Point mutations in a three-helix minibinder against a sigma factor domain

The target is the RNA polymerase sigma factor 70 region 4 type 2 domain-containing protein from Patescibacteria group.

Target sequence: MQNTLRDKLLLYRVKSRKDPEAFGKIYDVYASRIYRFLYFKVPSVEEAQDLTSDTFLRLWQYLQEGKPVKNLGALTYQIARNLAIDYYRSRAERTQPPAEESLENLADSRGLRAIESHLEVGAILQALQLLKDEYREAIILRYVDELSPAEIATVLGKSRGNVRVIVHRAVEALRMVLKEKG

Starting binder, the first template: FEEILKFLLEVLPEQFKKHGVFKAWRAVLVILIRYQNKGKMTPEEIPKVLKKLLRAFRKYIKKAEKGGDDDDEDDEEILEEIIEEELEEEEEEE

Co-folded model of the target and the binder:
Amino acid sequence: MQNTLRDKLLLYRVKSRKDPEAFGKIYDVYASRIYRFLYFKVPSVEEAQDLTSDTFLRLWQYLQEGKPVKNLGALTYQIARNLAIDYYRSRAERTQPPAEESLENLADSRGLRAIESHLEVGAILQALQLLKDEYREAIILRYVDELSPAEIATVLGKSRGNVRVIVHRAVEALRMVLKEKG
Amino acid sequence: FEEILKFLLEVLPEQFKKHGVFKAWRAVLVILIRYQNKGKMTPEEIPKVLKKLLRAFRKYIKKAEKGGDDDDEDDEEILEEIIEEELEEEEEEE
């Protein structure tokens, strides 16, 4: 994760002064990471973009409530994760495919076509989509966004020990999927 | 193992960056926060206005992608004009 001194200074300006420019700087630090995290959790670019903006709106509101913030990055990811859960809860009315529906069907119907322009990237992204959400999430948090085990524990609401087990299992599952495709 | 991490870190950012979209959303958030700070908008109104602006902006981007004439450098100014119009519309409805 990034420089905690920077985050403390920005938090002071936002919480004490309601400073929009300081909040804009928080956005600059985290927005692309939050978008990338949400992109792997929801089926379309538009939905990932909407949830990204919602994440930062809720972060602003949360910071105005005066609650303590131990880790700005982990809080931001936690908000994004909760919005993604709510997104799927609202979609419970749709026919959901059986667990592990063919990724080819998802690519055709759900907008994964943007990934096809980079075949090697598309293969890895497709492999990630074949994983359980818990495993895919752990890989993104640990290796793409480089959160510490403590930060991941906060985001997931789990112990550090549980996080280590989940990350290990997620990596093994990804290796198995990549071997089958290779 | 680290090879997968390096691959993801080097390639995925290009897949996820849309410079004009992030600039537009940053501007929307900052402007809405300024209006809240000045007392022109309540915290409850911000989500409603944000949704309207995101829908309007998404329609604008789809037209621009099909037409291909617009310069991405102007999107921030266009978005600010749309935001100002929506905020004036909200005040009149009150």

Structures and binding outcomes here were all computed by structure prediction; nothing was measured.

1. The first candidate carried I33K. I33K and predicted binding to the target: steeply downward, so the template stayed as it was. Ile33 sits on the binder's second helix, where it packed against the target's Pro20, Phe23 and Trp60, a greasy patch with two aromatic rings. With lysine there, the model no longer settled on a trustworthy pose, so there were no new contacts to read. The likely reason is that a charged side chain is a poor match for a surface that offers mainly hydrophobic contact.

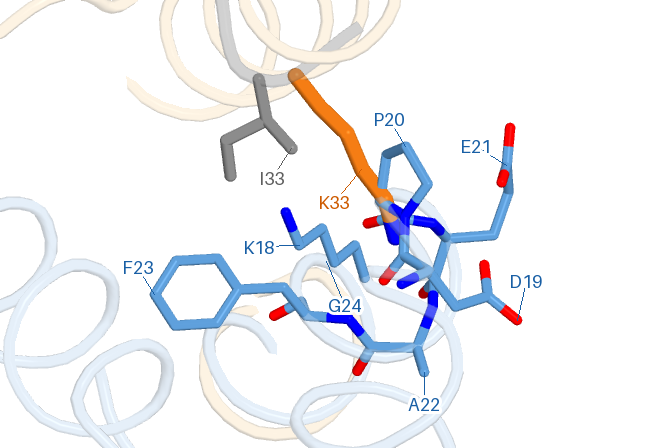
Close-up of I33K laid onto the earlier design's pose, with the old side chain in gray, the new one in orange and target residues including Pro20, Phe23 and Gly24 in blue. Here and below, any dashes link polar atoms that lie close in one sampled model; a bond that most other predictions lack is treated as absent in the text.

2. The next candidate combined W25S/I33Y. As far as binding the target goes, the pair was predicted to be detrimental, and the template was kept. Both residues are on the second helix. Trp25 had packed on the target's Gln49, Thr52 and Ser53, and Ile33 on Pro20, Phe23 and Trp60. The model gave no dependable placement for either replacement. Serine is much smaller than tryptophan and tyrosine is bulkier than isoleucine, so either swap could have hurt, and this candidate can't say which did.

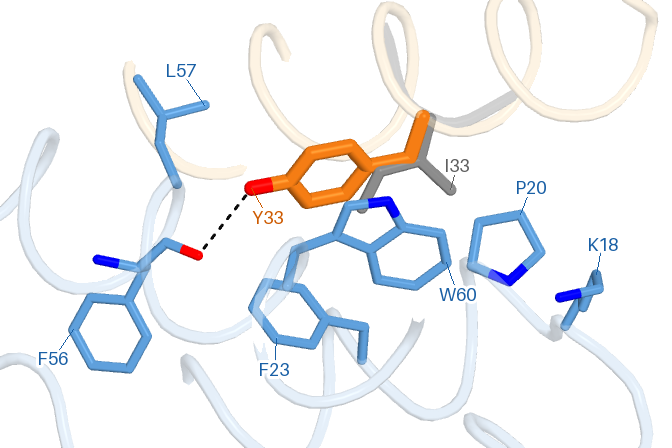
Close-up of I33Y, with target residues Pro20, Phe23, Phe56, Leu57 and Trp60 among those drawn.

3. L8E came next. It probably made no real difference to binding, according to the prediction, and it was not carried forward. Leu8, on the first helix, had packed on the target's Ile124. Glu8 still touched Ile124, reached Gly122 as well, and its side chain hydrogen-bonded to the backbone of Ile124 and Leu125. Elsewhere, the binder's Leu5 picked up Ile124 and its Leu54 picked up Asp50. The new polar contacts may simply have offset the loss of a hydrophobic side chain.

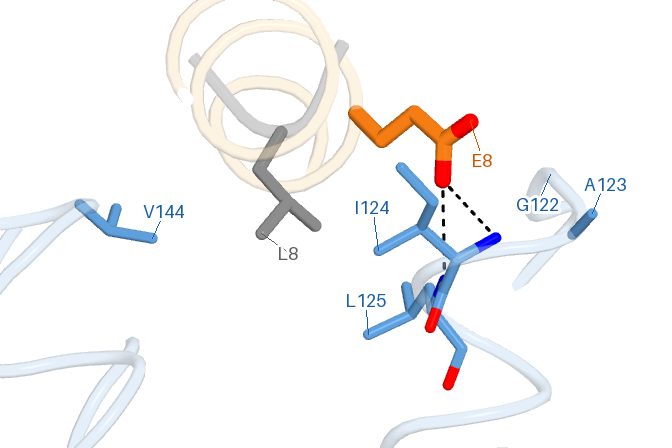
Close-up of L8E, with target residues Gly122, Ala123, Ile124, Leu125 and Val144 drawn.

4. This candidate had V30W. What it did to predicted binding, relative to the template, was reduce it, so the mutation was dropped. Val30 is on the second helix and made only marginal contact with the target's Pro20 and Gly24. The tryptophan version had no pose the model could stand behind. My inference is bulk: tryptophan is far larger than valine, and this close to the target there may have been no room for it.

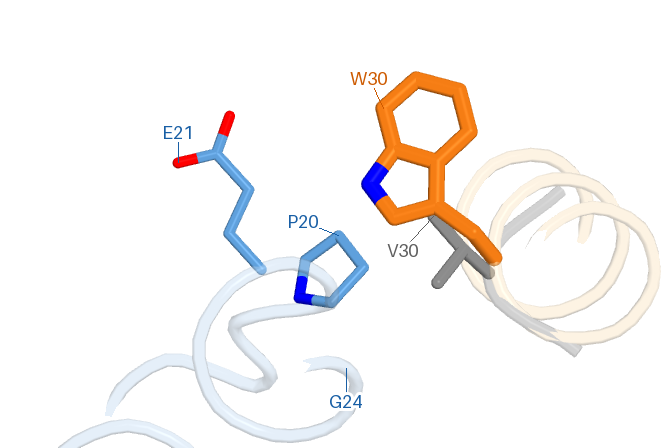
Close-up of V30W, with target residues Pro20, Glu21 and Gly24 drawn.

5. V21I was tried on the same template. V21I and predicted binding to the target: no clear movement either way, and the template stood. Val21, on the second helix, packed on a single target residue, Gln49. Isoleucine, only slightly larger and just as hydrophobic, made a fainter contact with that same glutamine. A change this conservative, at a position with one partner, would not be expected to matter much.

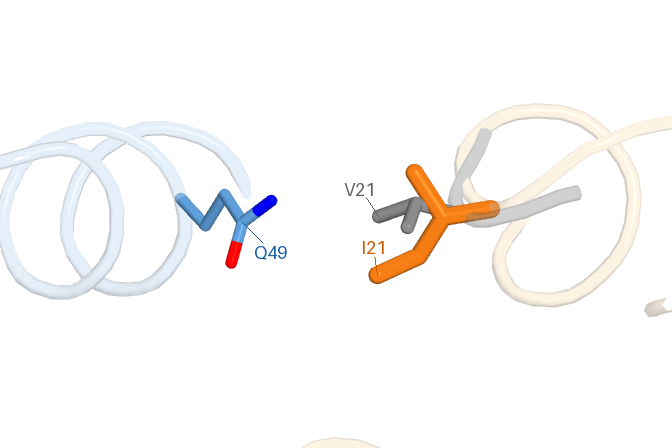
Close-up of V21I, with target residue Gln49 drawn.

6. Position 21 came up again in F1Y/V21A. As far as binding the target goes, this pair was predicted to be detrimental, and neither mutation was kept. Phe1, in the loop at the binder's start, had only brushed the target's Val171 and Arg175, while Val21 packed on Gln49. Neither new side chain had a reliable position in the model. Alanine offers less surface to Gln49 than valine does, which may have contributed, but the two mutations were never separated.

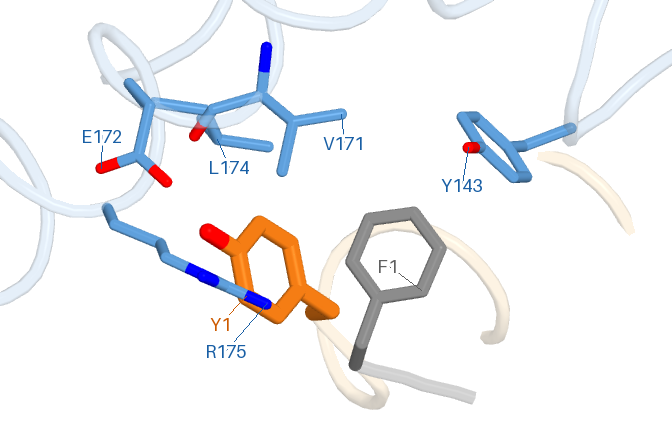
Close-up of F1Y laid onto the earlier design's pose, with target residues Tyr143, Val171, Glu172, Leu174 and Arg175 drawn.

7. Next was L50H, on the third helix. It probably improved binding, by the model's reckoning, and it became part of the template. Leu50 had packed on the target's Leu57 alone. His50 kept that contact, added packing on Ser53 and Asp54, and hydrogen-bonded to both of them. The binder's Leu29 also gained contact with Phe56. Histidine probably suits this spot because it can answer the polar serine and acidic aspartate while still lying against the leucine.

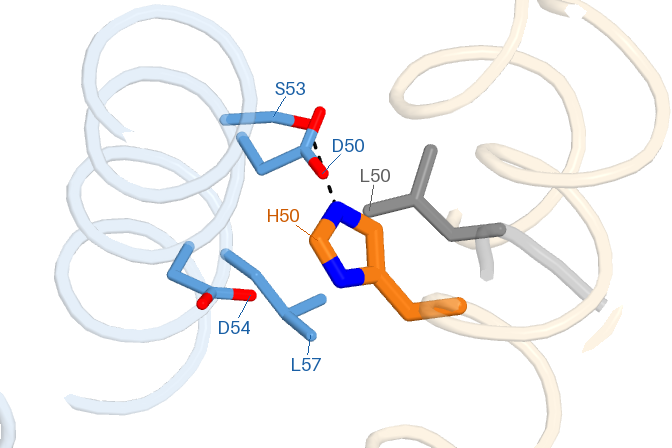
Close-up of L50H, with target residues Asp50, Ser53, Asp54 and Leu57 drawn.

8. With His50 in place, W25Q was tried. What this variant did to predicted binding, relative to the template, was essentially nothing, and Trp25 was retained. In this template, Trp25 hydrogen-bonded through its side chain to the backbone of the target's Gln49 and packed on Gln49 and Ser53. Gln25 kept the hydrogen bond and the Ser53 contact, but lost the packing on Gln49. Keeping the polar contact may have made up for the smaller side chain.

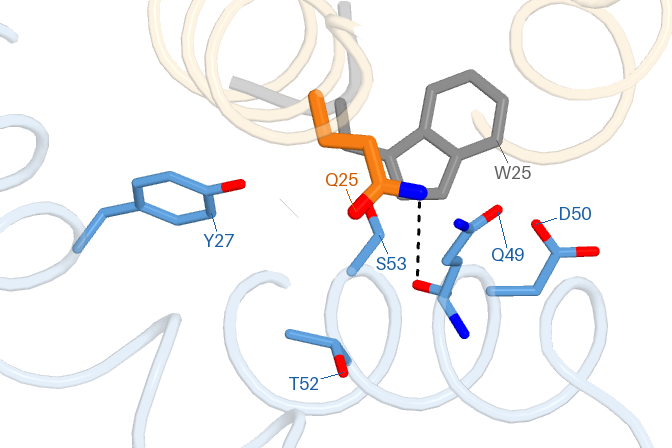
Close-up of W25Q in the template carrying His50, with target residues Tyr27, Gln49, Asp50, Thr52 and Ser53 drawn.

9. P47N was the next single mutation, again on the third helix. P47N and predicted binding to the target: upward, and Asn47 joined His50 in the template. The contacts explain little of this. Pro47 had only grazed the target's Leu57, and Asn47 grazed Leu57 and Gln61. The whole pose shifted, and Leu29 lost its contact with Phe56. An amide near Gln61 is at least a sensible polar pairing, but that is a modest basis for the gain.

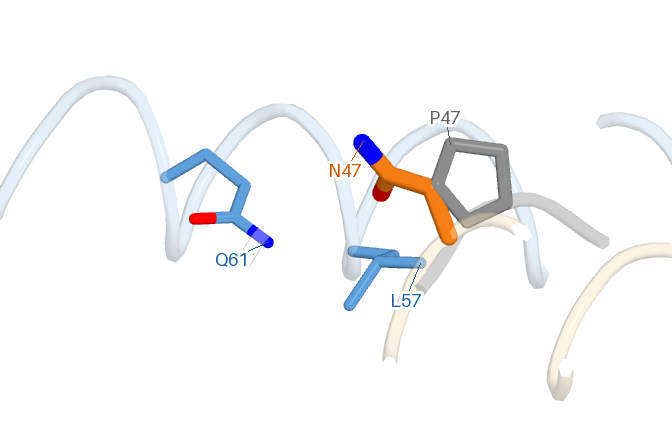
Close-up of P47N, with target residues Leu57 and Gln61 drawn.

10. The following candidate paired L29Y/Q36I on the second helix. As far as binding the target goes, it was predicted to be detrimental, and the template was unchanged. Tyr29 actually made more contacts than Leu29: to Tyr27 and Leu57 it added Phe23, Ser53 and Phe56, plus a hydrogen bond to the backbone of Ser53. Ile36, however, could not keep Gln36's hydrogen bond to Trp60, and His50 lost its bond to Ser53. Those polar losses may have outweighed the extra packing, though the pair doesn't show which mutation was responsible.

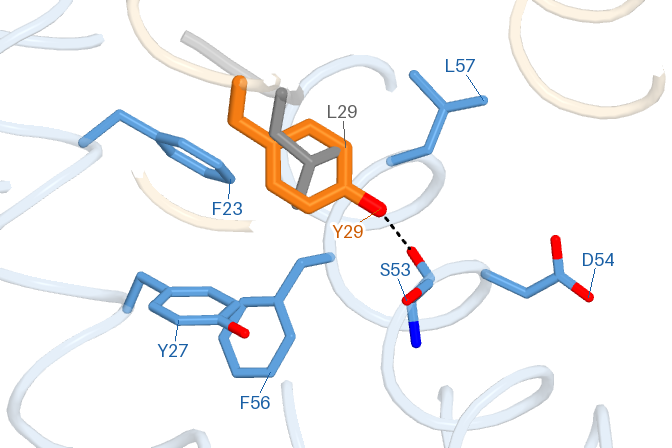
Close-up of L29Y, with target residues Phe23, Tyr27, Ser53, Asp54, Phe56 and Leu57 drawn.

11. N37Q/L54K followed. The pair probably impaired binding, according to the prediction, and was not adopted. On the second helix, Gln37 kept Asn37's hydrogen bond to the backbone of the target's Lys18 and its packing there, and added Pro20. On the third helix, Lys54 kept Leu54's contact with Asp50 and gained a salt bridge with Asp54. On paper nothing was lost, so the listed contacts don't account for the drop.

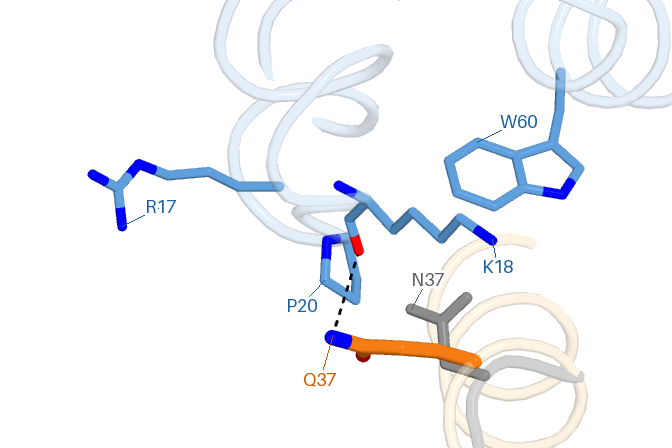
Close-up of N37Q, with target residues Arg17, Lys18, Pro20 and Trp60 drawn.

12. V21I was repeated on the template with His50 and Asn47. What it did to predicted binding, relative to that template, was essentially nothing, and Val21 stayed. Valine and isoleucine both packed on the target's Gln49. As in the earlier background, one hydrophobic side chain replaced another of similar size, and that probably explains why so little changed.

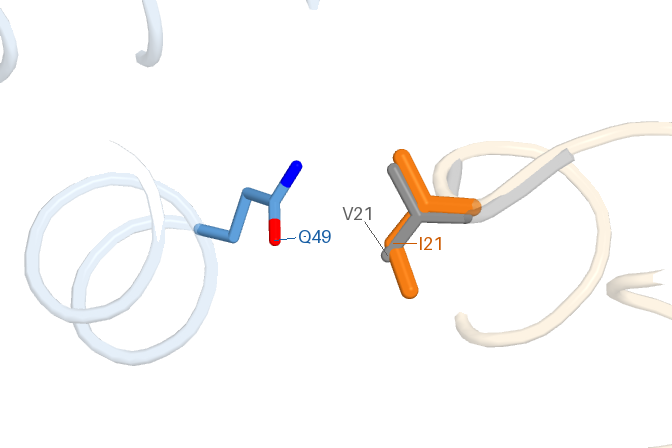
Close-up of V21I in the template carrying His50 and Asn47, with target residue Gln49 drawn.

13. W25Q was also repeated on this template. W25Q and predicted binding to the target: downward this time, so Trp25 remained. Trp25 now packed only on Ser53. Gln25 kept that contact, packed on and hydrogen-bonded to Tyr27, and hydrogen-bonded to the backbone of Gln49. The pose moved, and Phe1, Leu8 and Phe16 gained contacts with Val171, Ile124 and Tyr35. More contacts went with a poorer prediction, and the contact list doesn't explain why.

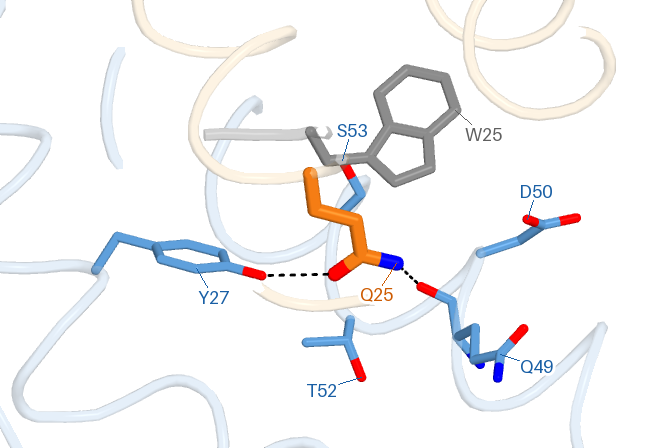
Close-up of W25Q in the template carrying His50 and Asn47, with target residues Tyr27, Gln49, Asp50, Thr52 and Ser53 drawn.

14. W25L/P43Y changed the second and third helices together. As far as binding the target goes, the pair was predicted to be detrimental, and it was discarded. Leu25 gave up Ser53 and packed on Tyr27 instead. Tyr43 packed on Gln61, which Pro43 had barely reached. The pose shifted again, the first helix gained contacts with Leu174 and Ile124, and Asn37 lost its packing on Lys18. Leucine lacks tryptophan's aromatic surface, a possible factor, but the two mutations can't be told apart.

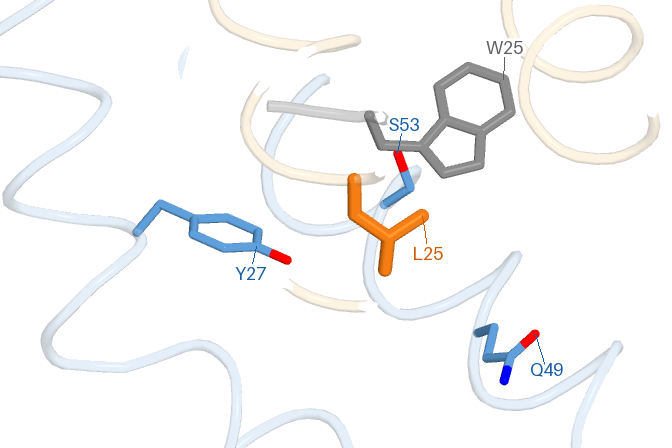
Close-up of W25L, with target residues Tyr27, Gln49 and Ser53 drawn.

15. W25Q/P43E touched the same two positions. It probably impaired binding, the model suggested, and the template was kept. Gln25 made the same contacts as W25Q alone in this background, and Glu43 packed on Gln61. With the pose displaced, Phe22 lost both its backbone hydrogen bond to Tyr27 and its packing on Tyr35, and Asn37 lost Lys18. W25Q alone had already scored lower here, so it may account for the decline; P43E's own share is unknown.

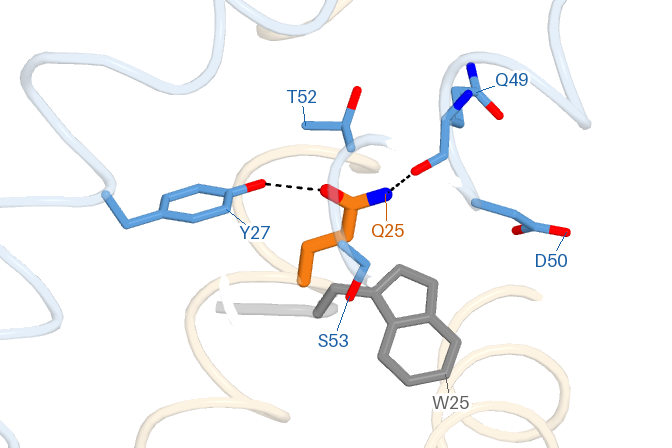
Close-up of W25Q from the W25Q/P43E candidate, with target residues Tyr27, Gln49, Asp50, Thr52 and Ser53 drawn.

16. L54K was then tested alone. What it did to predicted binding, relative to the template, was essentially nothing, and Leu54 stayed. Lys54 packed on the target's Asp50 and Asp54 and formed a salt bridge with Asp54, just as it had beside N37Q. The added charge pairing may only have balanced the lost hydrophobic surface. Since L54K alone was near neutral, suspicion for the earlier pair's drop falls on N37Q, or on the combination.

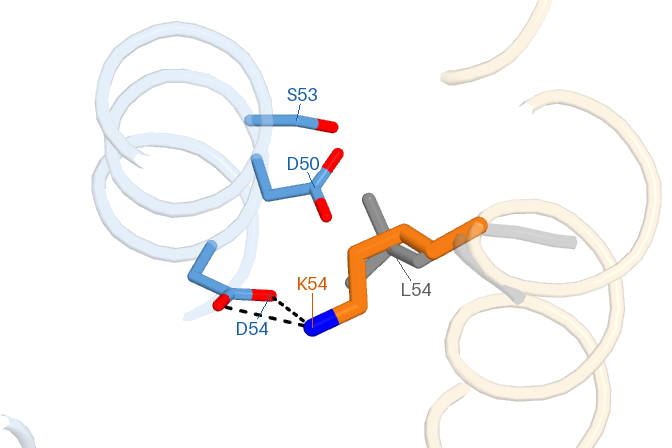
Close-up of L54K, with target residues Asp50, Ser53 and Asp54 drawn.

17. F1S/E2S changed the binder's first two residues. F1S/E2S and predicted binding to the target: upward, and both mutations entered the template. Neither Phe1 and Glu2 nor the two serines held a steady contact with the target, so the interface doesn't explain the gain. The pair swaps a large hydrophobic residue and a negative charge for small polar ones, but which swap mattered, and how, remains open.

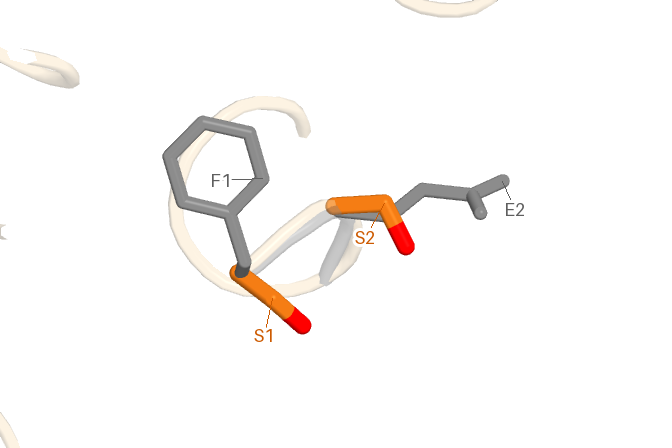
Close-up of F1S and E2S, where no target residue is close enough to be drawn.

The overall best was therefore the starting design plus F1S/E2S/P47N/L50H, predicted to bind far better than the start.

Final binder: SSEILKFLLEVLPEQFKKHGVFKAWRAVLVILIRYQNKGKMTPEEINKVHKKLLRAFRKYIKKAEKGGDDDDEDDEEILEEIIEEELEEEEEEE

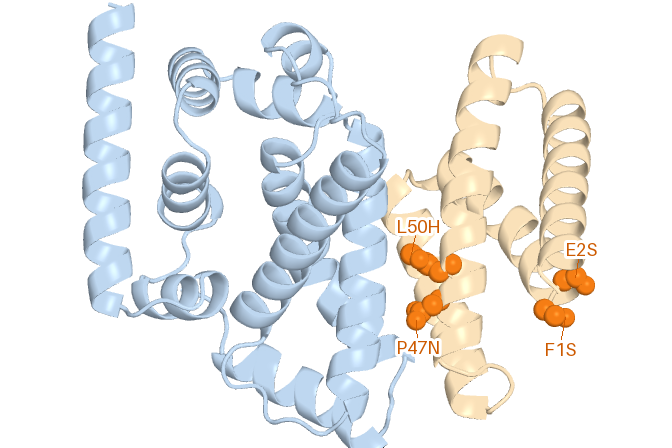
The whole final complex, with the target in pale blue, the binder in pale orange and the side chains that differ from the start as orange spheres.

So what does this target want? The predictions favor an interface carried by the binder's second and third helices. Position 33 should stay hydrophobic to sit on Pro20, Phe23 and Trp60: lysine was strongly disfavored, and tyrosine fared badly in a pair. Position 50 favors histidine, which serves Ser53, Asp54 and Leu57 together. Asn47 was also favored, and in the final model it hydrogen-bonds to Gln61. Arg26, Arg34 and Arg58 form salt bridges with Asp28, Glu21 and Asp50; they were never varied, but positive charge plainly suits those acidic residues. Keeping Gln36 and Asn37 looks prudent, though their replacements were only tried in pairs. Trp25 is the safer choice, since glutamine was neutral in one background and worse in the next. Position 21 accepts valine or isoleucine, and position 54 leucine or lysine. Avoid tryptophan at position 30, and don't judge a mutation by its number of contacts alone: several candidates gained contacts and were still predicted to bind less well.